Designing a minibinder against a Cytophagales periplasmic heavy metal sensor

This site asks a small helical binder to cover methionine, alanine and aromatic side chains while accommodating the polar and charged groups among them. Burying nonpolar surface generally helps, but a polar group stripped of water needs a new partner. The target is a periplasmic heavy metal sensor from Cytophagales, possibly a single domain of it.

Target sequence: MKNQFYSLLILFFGFSISAFAQKGRGGDEEMSEQLKAMRVAMITQNLNLSSDEAAKFFPIYNEYSAKRENIKKQLKQNRREGRNLTGTKLEASFKKSFELREQELALDKLYFDKFKTVIPVEKIMELYRTERQFRRMLLKELSKRGGHHPPDEDDH

Starting binder, 65 residues: SKEIREFTKEAKKVIKEFKAAIAEVEQYMRENGDNSKESREELRELKRMLRIVQNALPKYQKAVQ

This is the structural model for those sequences.
Amino acid sequence: MKNQFYSLLILFFGFSISAFAQKGRGGDEEMSEQLKAMRVAMITQNLNLSSDEAAKFFPIYNEYSAKRENIKKQLKQNRREGRNLTGTKLEASFKKSFELREQELALDKLYFDKFKTVIPVEKIMELYRTERQFRRMLLKELSKRGGHHPPDEDDH
Amino acid sequence: SKEIREFTKEAKKVIKEFKAAIAEVEQYMRENGDNSKESREELRELKRMLRIVQNALPKYQKAVQ
Repeated sequence: MKNQFYSLLILFFGFSISAFAQKGRGGDEEMSEQLKAMRVAMITQNLNLSSDEAAKFFPIYNEYSAKRENIKKQLKQNRREGRNLTGTKLEASFKKSFELREQELALDKLYFDKFKTVIPVEKIMELYRTERQFRRMLLKELSKRGGHHPPDEDDH
Repeated sequence: SKEIREFTKEAKKVIKEFKAAIAEVEQYMRENGDNSKESREELRELKRMLRIVQNALPKYQKAVQ
């Protein structure tokens, strides 16, 4: 019974995730937008922003989120392309990876400073905690399908 | 604005998906006589996630209007 219940959950999310996985291969912007909406909903709830704070915060957060997603997308692409490279091309792939990670850190530092201008640092801590919580939820659901334990989120 | 419309559209889809998942789990539990702690906890988690999106939608719309 427990295994059948988990199988049904996989079936329920598998229908959504099957559409998600198919769209992921064919340009699944709609599926990605649903995940972004869930993340925004969690941030809205957990940070308990006033109307003034939310009006100033979310435009900045949306800029940050889009730029960060673009860097992560380039890191994924670079890893995929690097899997079949050797020699100097492989070395260049590593150097590109280092540059992208440097850009990611610079982005994080810049937007931490921007967030500080519109919300207190305690709410910035709640933002990062909420993003870890969201990532943990996603990894948990993916691990149920693969039968693997999710990696520790604190290492990312 | 465009951002509010996009969030509203996607949030409504997420709400619909959680409602469907909850209904499927509830039906499975009824049909199989399943009232285990694990099944009830999963159902409770799905309902909690649904409530997060339902509560956030009007807050976000008002804040970013």

All structures and binding effects here are computed predictions, not laboratory measurements. Each mutant is compared with the reference, the best design up to that point. Edited residues belong to the binder, and the residues they touch belong to the target.

The first mutant combines E38M and Y60Q on the binder's second helix. Glu38 grazes target Tyr6, while Tyr60 rests against Val40 and Phe58. The pair is computed to be unfavorable. Met38 packs against Tyr6, and Gln60 keeps Phe58 and hydrogen-bonds to Thr44, but loses Val40. Binder Val25 also leaves target Phe5. The lost nonpolar contact may outweigh the gains, though either edit could be responsible.

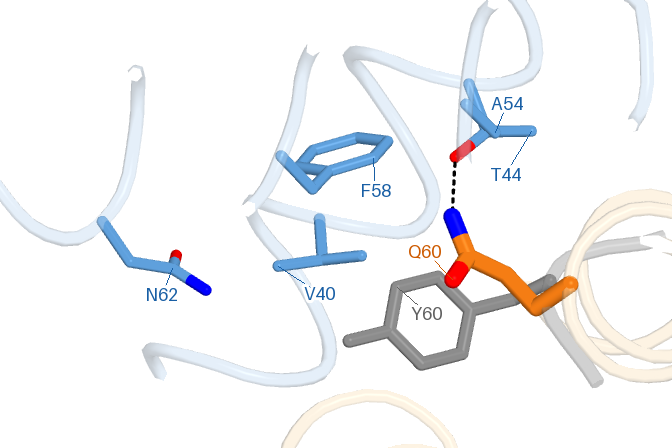
Y60Q with target Val40, Thr44, Ala54, Phe58 and Asn62, showing the old side chain in gray, the new one in orange and target residues in blue. Here and below, any dashes link polar atoms that lie close in one sampled model; a bond that most other predictions lack is treated as absent in the text.

N55T replaces an asparagine that only brushes target Gln45. The ranking is essentially unchanged. Threonine packs against Gln45, and binder Ala63 meets target Ala54, but these small contacts apparently add little.

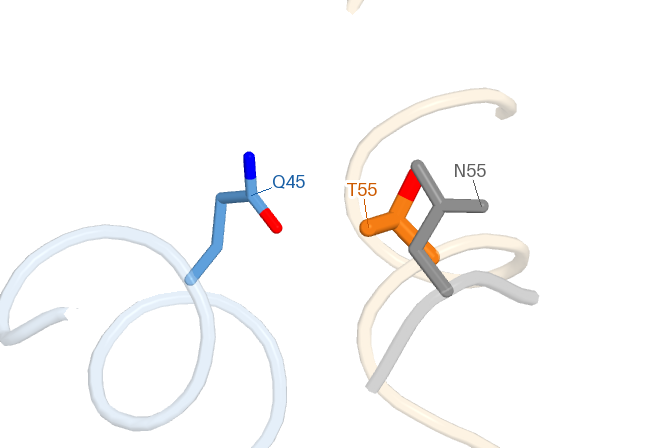
N55T beside target Gln45.

Y28R and A63V alter a tyrosine lying against target Phe5 and an alanine lightly touching Ser51, Ala54 and Ala55. This mutant is predicted to bind more weakly. It has no reliable pose, so losing the aromatic contact and crowding near the target's alanines are both only possibilities.

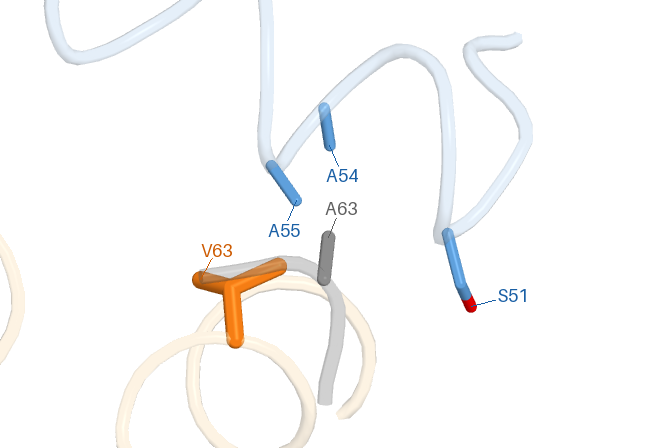
A63V with target Ser51, Ala54 and Ala55.

On the first helix, E10L and K13R change a glutamate packed against target Glu33 and a lysine that skims Gln34. The result is a large predicted loss. The binder cannot be placed with confidence, and the old contacts do not explain the drop.

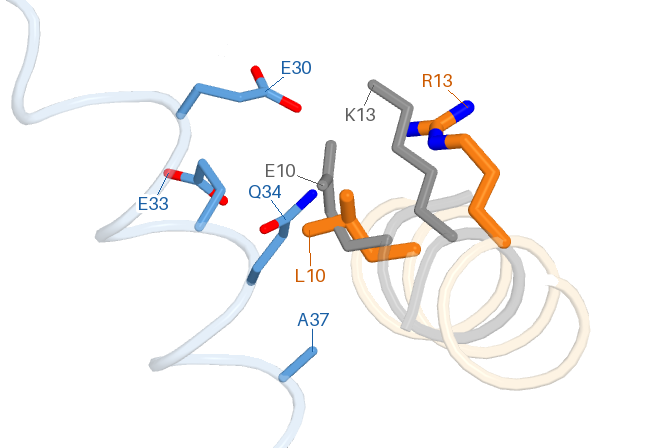
E10L and K13R with target Glu30, Glu33, Gln34 and Ala37.

A56S adds a hydroxyl to an alanine seated against target Ala41 and Thr44. It ranks lower. Serine keeps both neighbors but gains no hydrogen bond to the target, which suggests that this snug spot charges a price for burying a polar group.

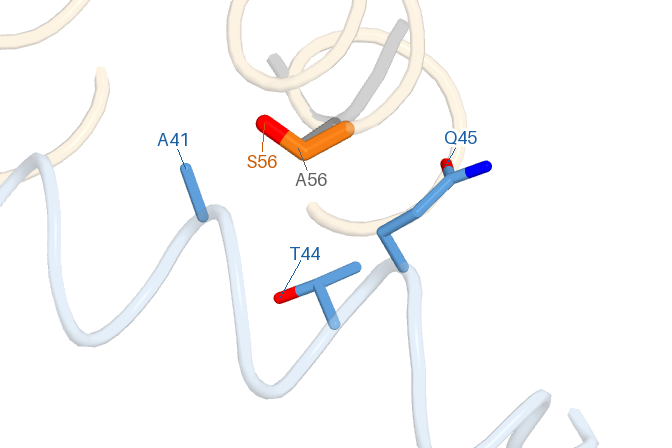
A56S with target Ala41, Thr44 and Gln45.

V14L comes with I52H. Val14 contacts target Gln34, and Ile52 lies among Met38, Ala41 and Met42. The mutant is inferior by the score, and its placement is uncertain. A polar histidine ring plausibly suits that greasy patch less well than isoleucine, but the edits are not separated here.

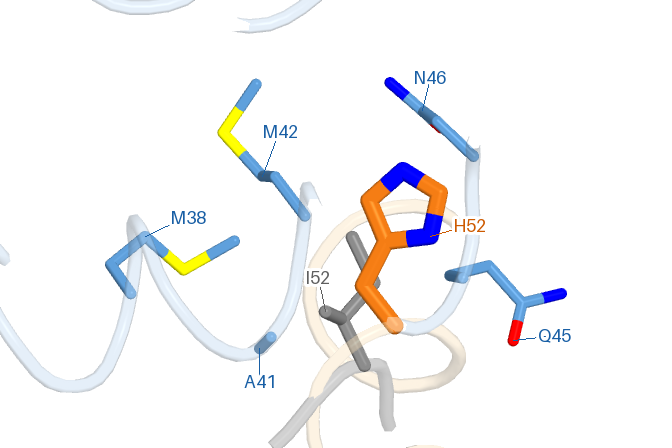
I52H with target Met38, Ala41, Met42, Gln45 and Asn46.

E10L and Y28L put leucines in place of the glutamate against target Glu33 and the tyrosine against Phe5. Together they are computed to be unfavorable, and no dependable pose emerges. Both mutants lacking Tyr28 fare worse, hinting that its ring matters, although each carries another edit.

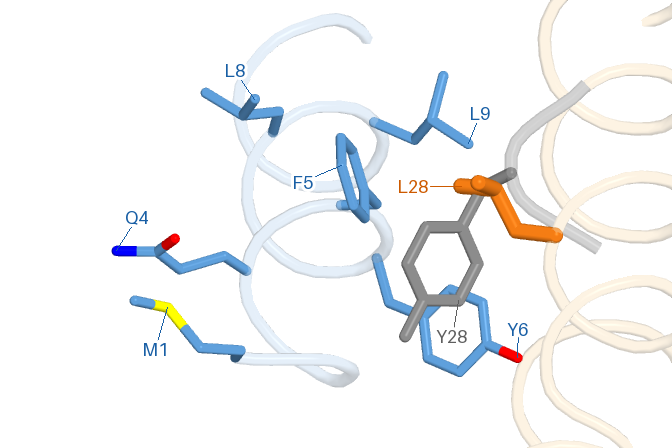
Y28L with target Met1, Gln4, Phe5, Tyr6, Leu8 and Leu9.

E3D shortens a glutamate with no consistent target contact, and F18L replaces a phenylalanine that grazes target Met38. This mutant is predicted to bind more tightly and becomes the reference. Asp3 hydrogen-bonds to target Asn62, while Leu18 makes no lasting contact. The shorter acid may anchor the start of the first helix, but the leucine could also contribute through the binder's own packing.

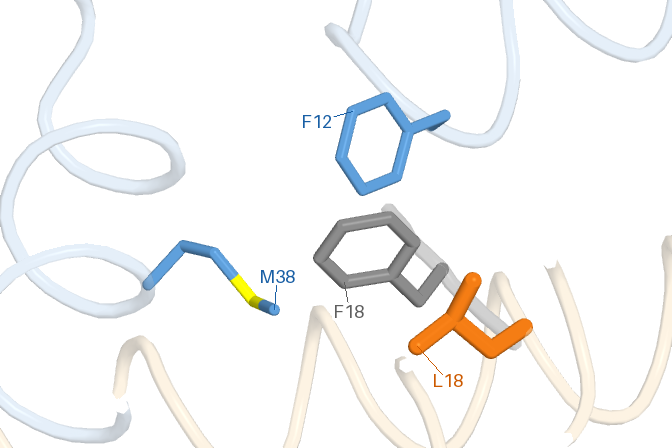
F18L with target Phe12 and Met38.

F7W enlarges a ring resting on target Ala37, Val40 and Ala41, and E17L replaces a glutamate lightly touching Leu11, Phe12 and Gln34. The mutant ranks about level with the reference and is not kept. The binder shifts, Trp7 retains the old neighbors and hydrogen-bonds to the Ala37 backbone, and Leu17 packs against Phe12. The extra bulk seems to be accommodated without net benefit.

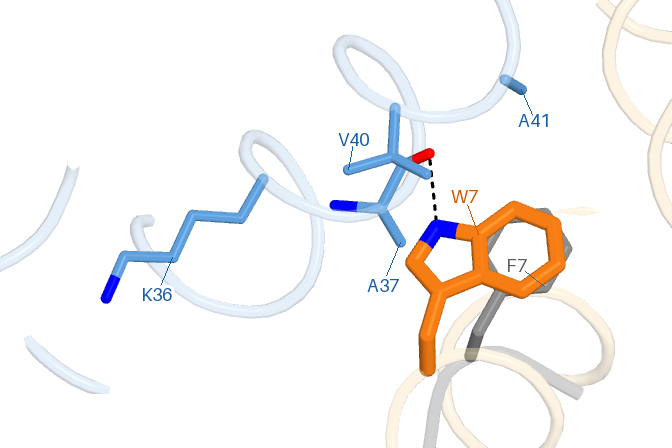
F7W with target Lys36, Ala37, Val40 and Ala41.

V14D and E24M change the valine against target Gln34 and a glutamate that has no persistent contact in the current reference. The mutant is predicted to bind far more weakly. Without a trustworthy pose the cause is uncertain, but aspartate would put a charge on a helix face that meets partly nonpolar surface.

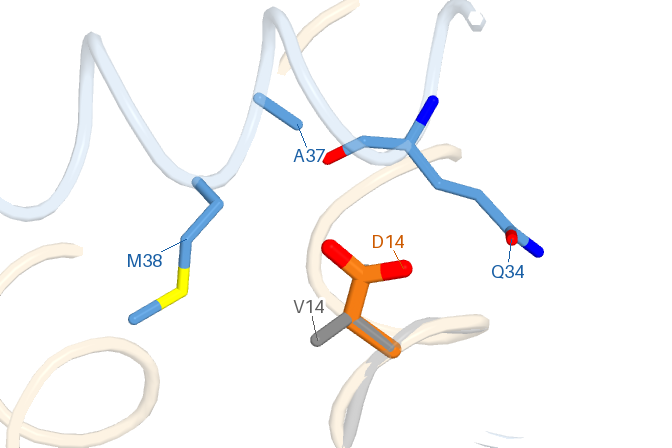
V14D with target Gln34, Ala37 and Met38, the mutant laid onto the earlier design's pose.

E17D trims the glutamate that brushes target Leu11, Phe12 and Gln34. The computed effect is neutral. Aspartate keeps only a faint touch on Gln34, so the other light contacts appear dispensable.

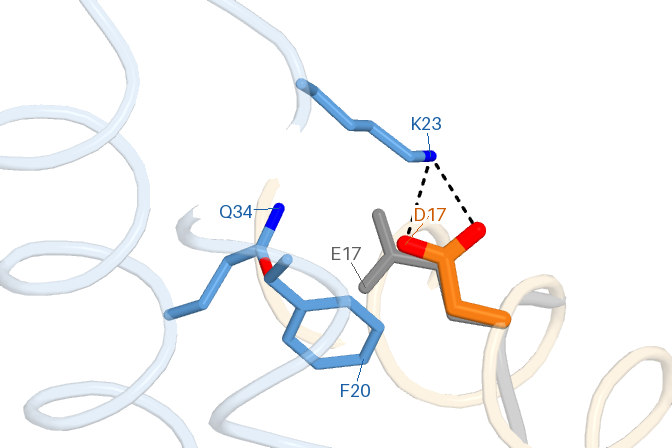
E17D with target Phe20, Lys23 and Gln34, the old binder laid onto the new pose.

V14E is paired with E42W. Val14 rests on target Gln34, while Glu42 makes only glancing contact with Phe5 and Leu8 in this reference. The mutant ranks far lower and yields no confident complex. An acid at position 14 again accompanies a steep drop, though the bulky tryptophan, which also removes a charge near target Lys144, may share the blame.

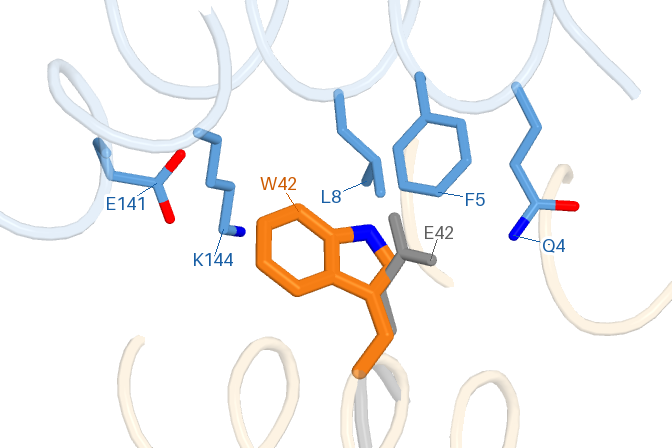
E42W with target Gln4, Phe5, Leu8, Glu141 and Lys144, the mutant laid onto the earlier design's pose.

A56E and Y60F replace the alanine against target Ala41 and Thr44 and the tyrosine against Val40 and Phe58. A large predicted loss follows, with the binding mode unresolved. Since serine alone is unfavorable at position 56, a larger, charged glutamate is the likelier culprit, but losing the tyrosine hydroxyl may also cost something.

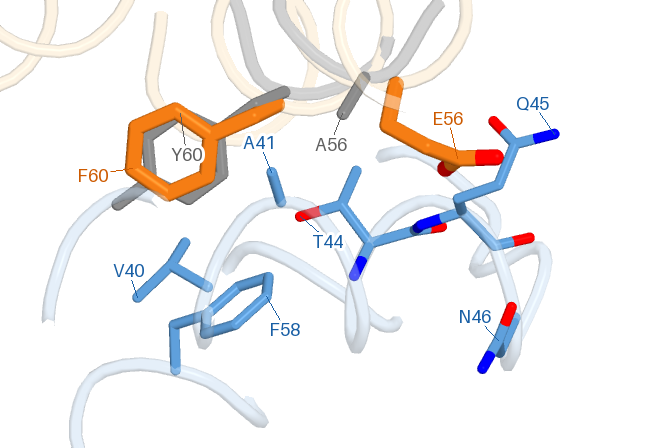
Y60F and A56E with target Val40, Ala41, Thr44, Gln45, Asn46 and Phe58, the mutant laid onto the earlier design's pose.

F7N swaps the ring on target Ala37, Val40 and Ala41 for a small amide. It is superior by the score and is carried forward. Asn7 only skims Val40 and Phe58, but the binder moves: Asp3 now packs against target Pro59, and Ile4 against Ala54 and Ala55. Binder Glu10, Val14 and Tyr60 give up packing on target Glu33, Gln34 and Val40, respectively. The gain probably comes from this reseating more than from asparagine's own contacts.

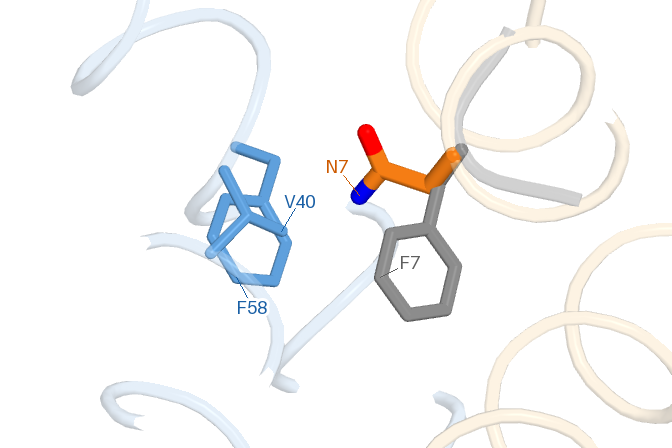
F7N with target Val40 and Phe58, the old binder laid onto the new pose.

I4M and S39A alter the isoleucine on target Ala54 and Ala55 and a serine that now has no regular partner. The pair brings a predicted gain and becomes the reference. Met4 keeps both alanines and reaches Phe58, Ala39 packs against target Tyr6, and binder Val14 regains Gln34. A longer, flexible chain and a small nonpolar one plausibly each suit their aromatic neighbor, but their shares cannot be separated.

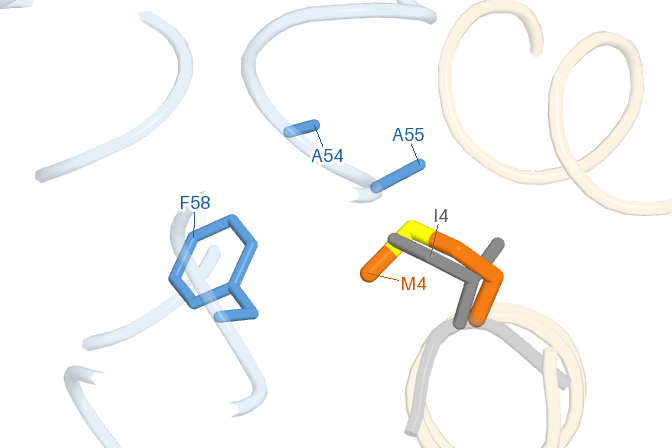
I4M with target Ala54, Ala55 and Phe58.

V14L, now alone, enlarges the valine against target Gln34. Predicted binding holds steady, and the edit is not adopted. Leucine packs against Ala37 and Met38 instead, apparently an even trade. This tolerance points toward I52H as the cause of the earlier paired loss, although the reference has since changed.

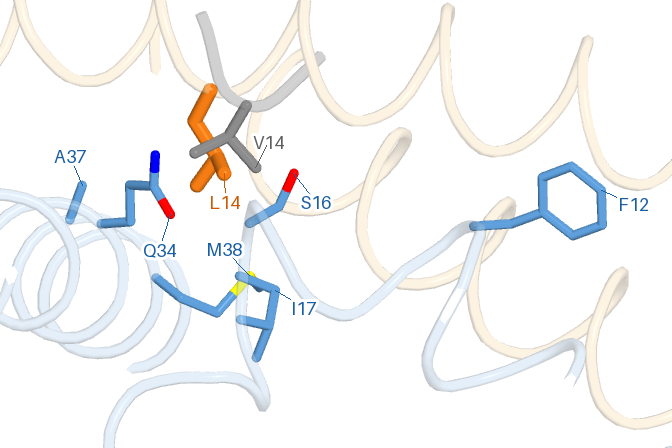
V14L with target Phe12, Ser16, Ile17, Gln34, Ala37 and Met38.

K9R and E10L replace a lysine with no stable contact and a glutamate close to the like charge of target Glu33. The ranking barely moves, so the reference stands. Arg9 and binder Lys13 form salt bridges with Glu33, and Leu10 packs against Glu33, Lys36 and Ala37. These attractive contacts do not explain the flat result, though exposed salt bridges often contribute little. Leu10 is tolerated here, so its earlier losses may reflect the accompanying edits or the older pose.

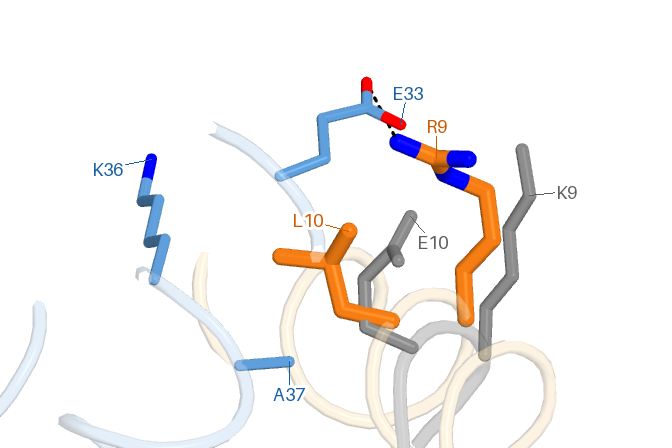
E10L and K9R with target Glu33, Lys36 and Ala37.

The best design is the reference carrying E3D, I4M, F7N, F18L and S39A. It ranks far higher than the start, and its interface is predicted with confidence.

Final binder: SKDMRENTKEAKKVIKELKAAIAEVEQYMRENGDNSKEAREELRELKRMLRIVQNALPKYQKAVQ

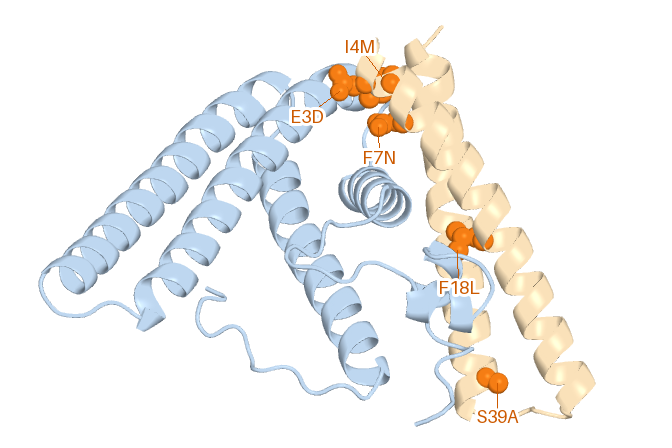
The whole final complex, with the target pale blue, the binder pale orange and side chains that differ from the start as orange spheres.

The predictions favor a nonpolar center on the binder's second helix. Met49, Ile52 and Val53 gather around target Met38, and Ala56 fits against Ala41 and Thr44. Position 56 is best kept small and nonpolar and position 52 aliphatic, while positions 49 and 53 are supported only by their modelled contacts. Binder Tyr60 hydrogen-bonds to target Thr44 and the Val40 backbone, and neither mutant replacing it improves the design.

At the start of the first helix, the predictions favor Asp3 against target Pro59 and Asn62, a flexible Met4 reaching Phe58, and a small asparagine over phenylalanine at position 7. Of these, only Asn7 is tested alone. At the binder's other end, Tyr28 and Ala39 pack against target Tyr6, and Glu42 pairs with target Lys144. Position 14 accepts valine or leucine. The changes to avoid are polar groups at 52 and 56, acids at 14 and loss of the ring at 28, though apart from A56S these warnings rest on paired edits.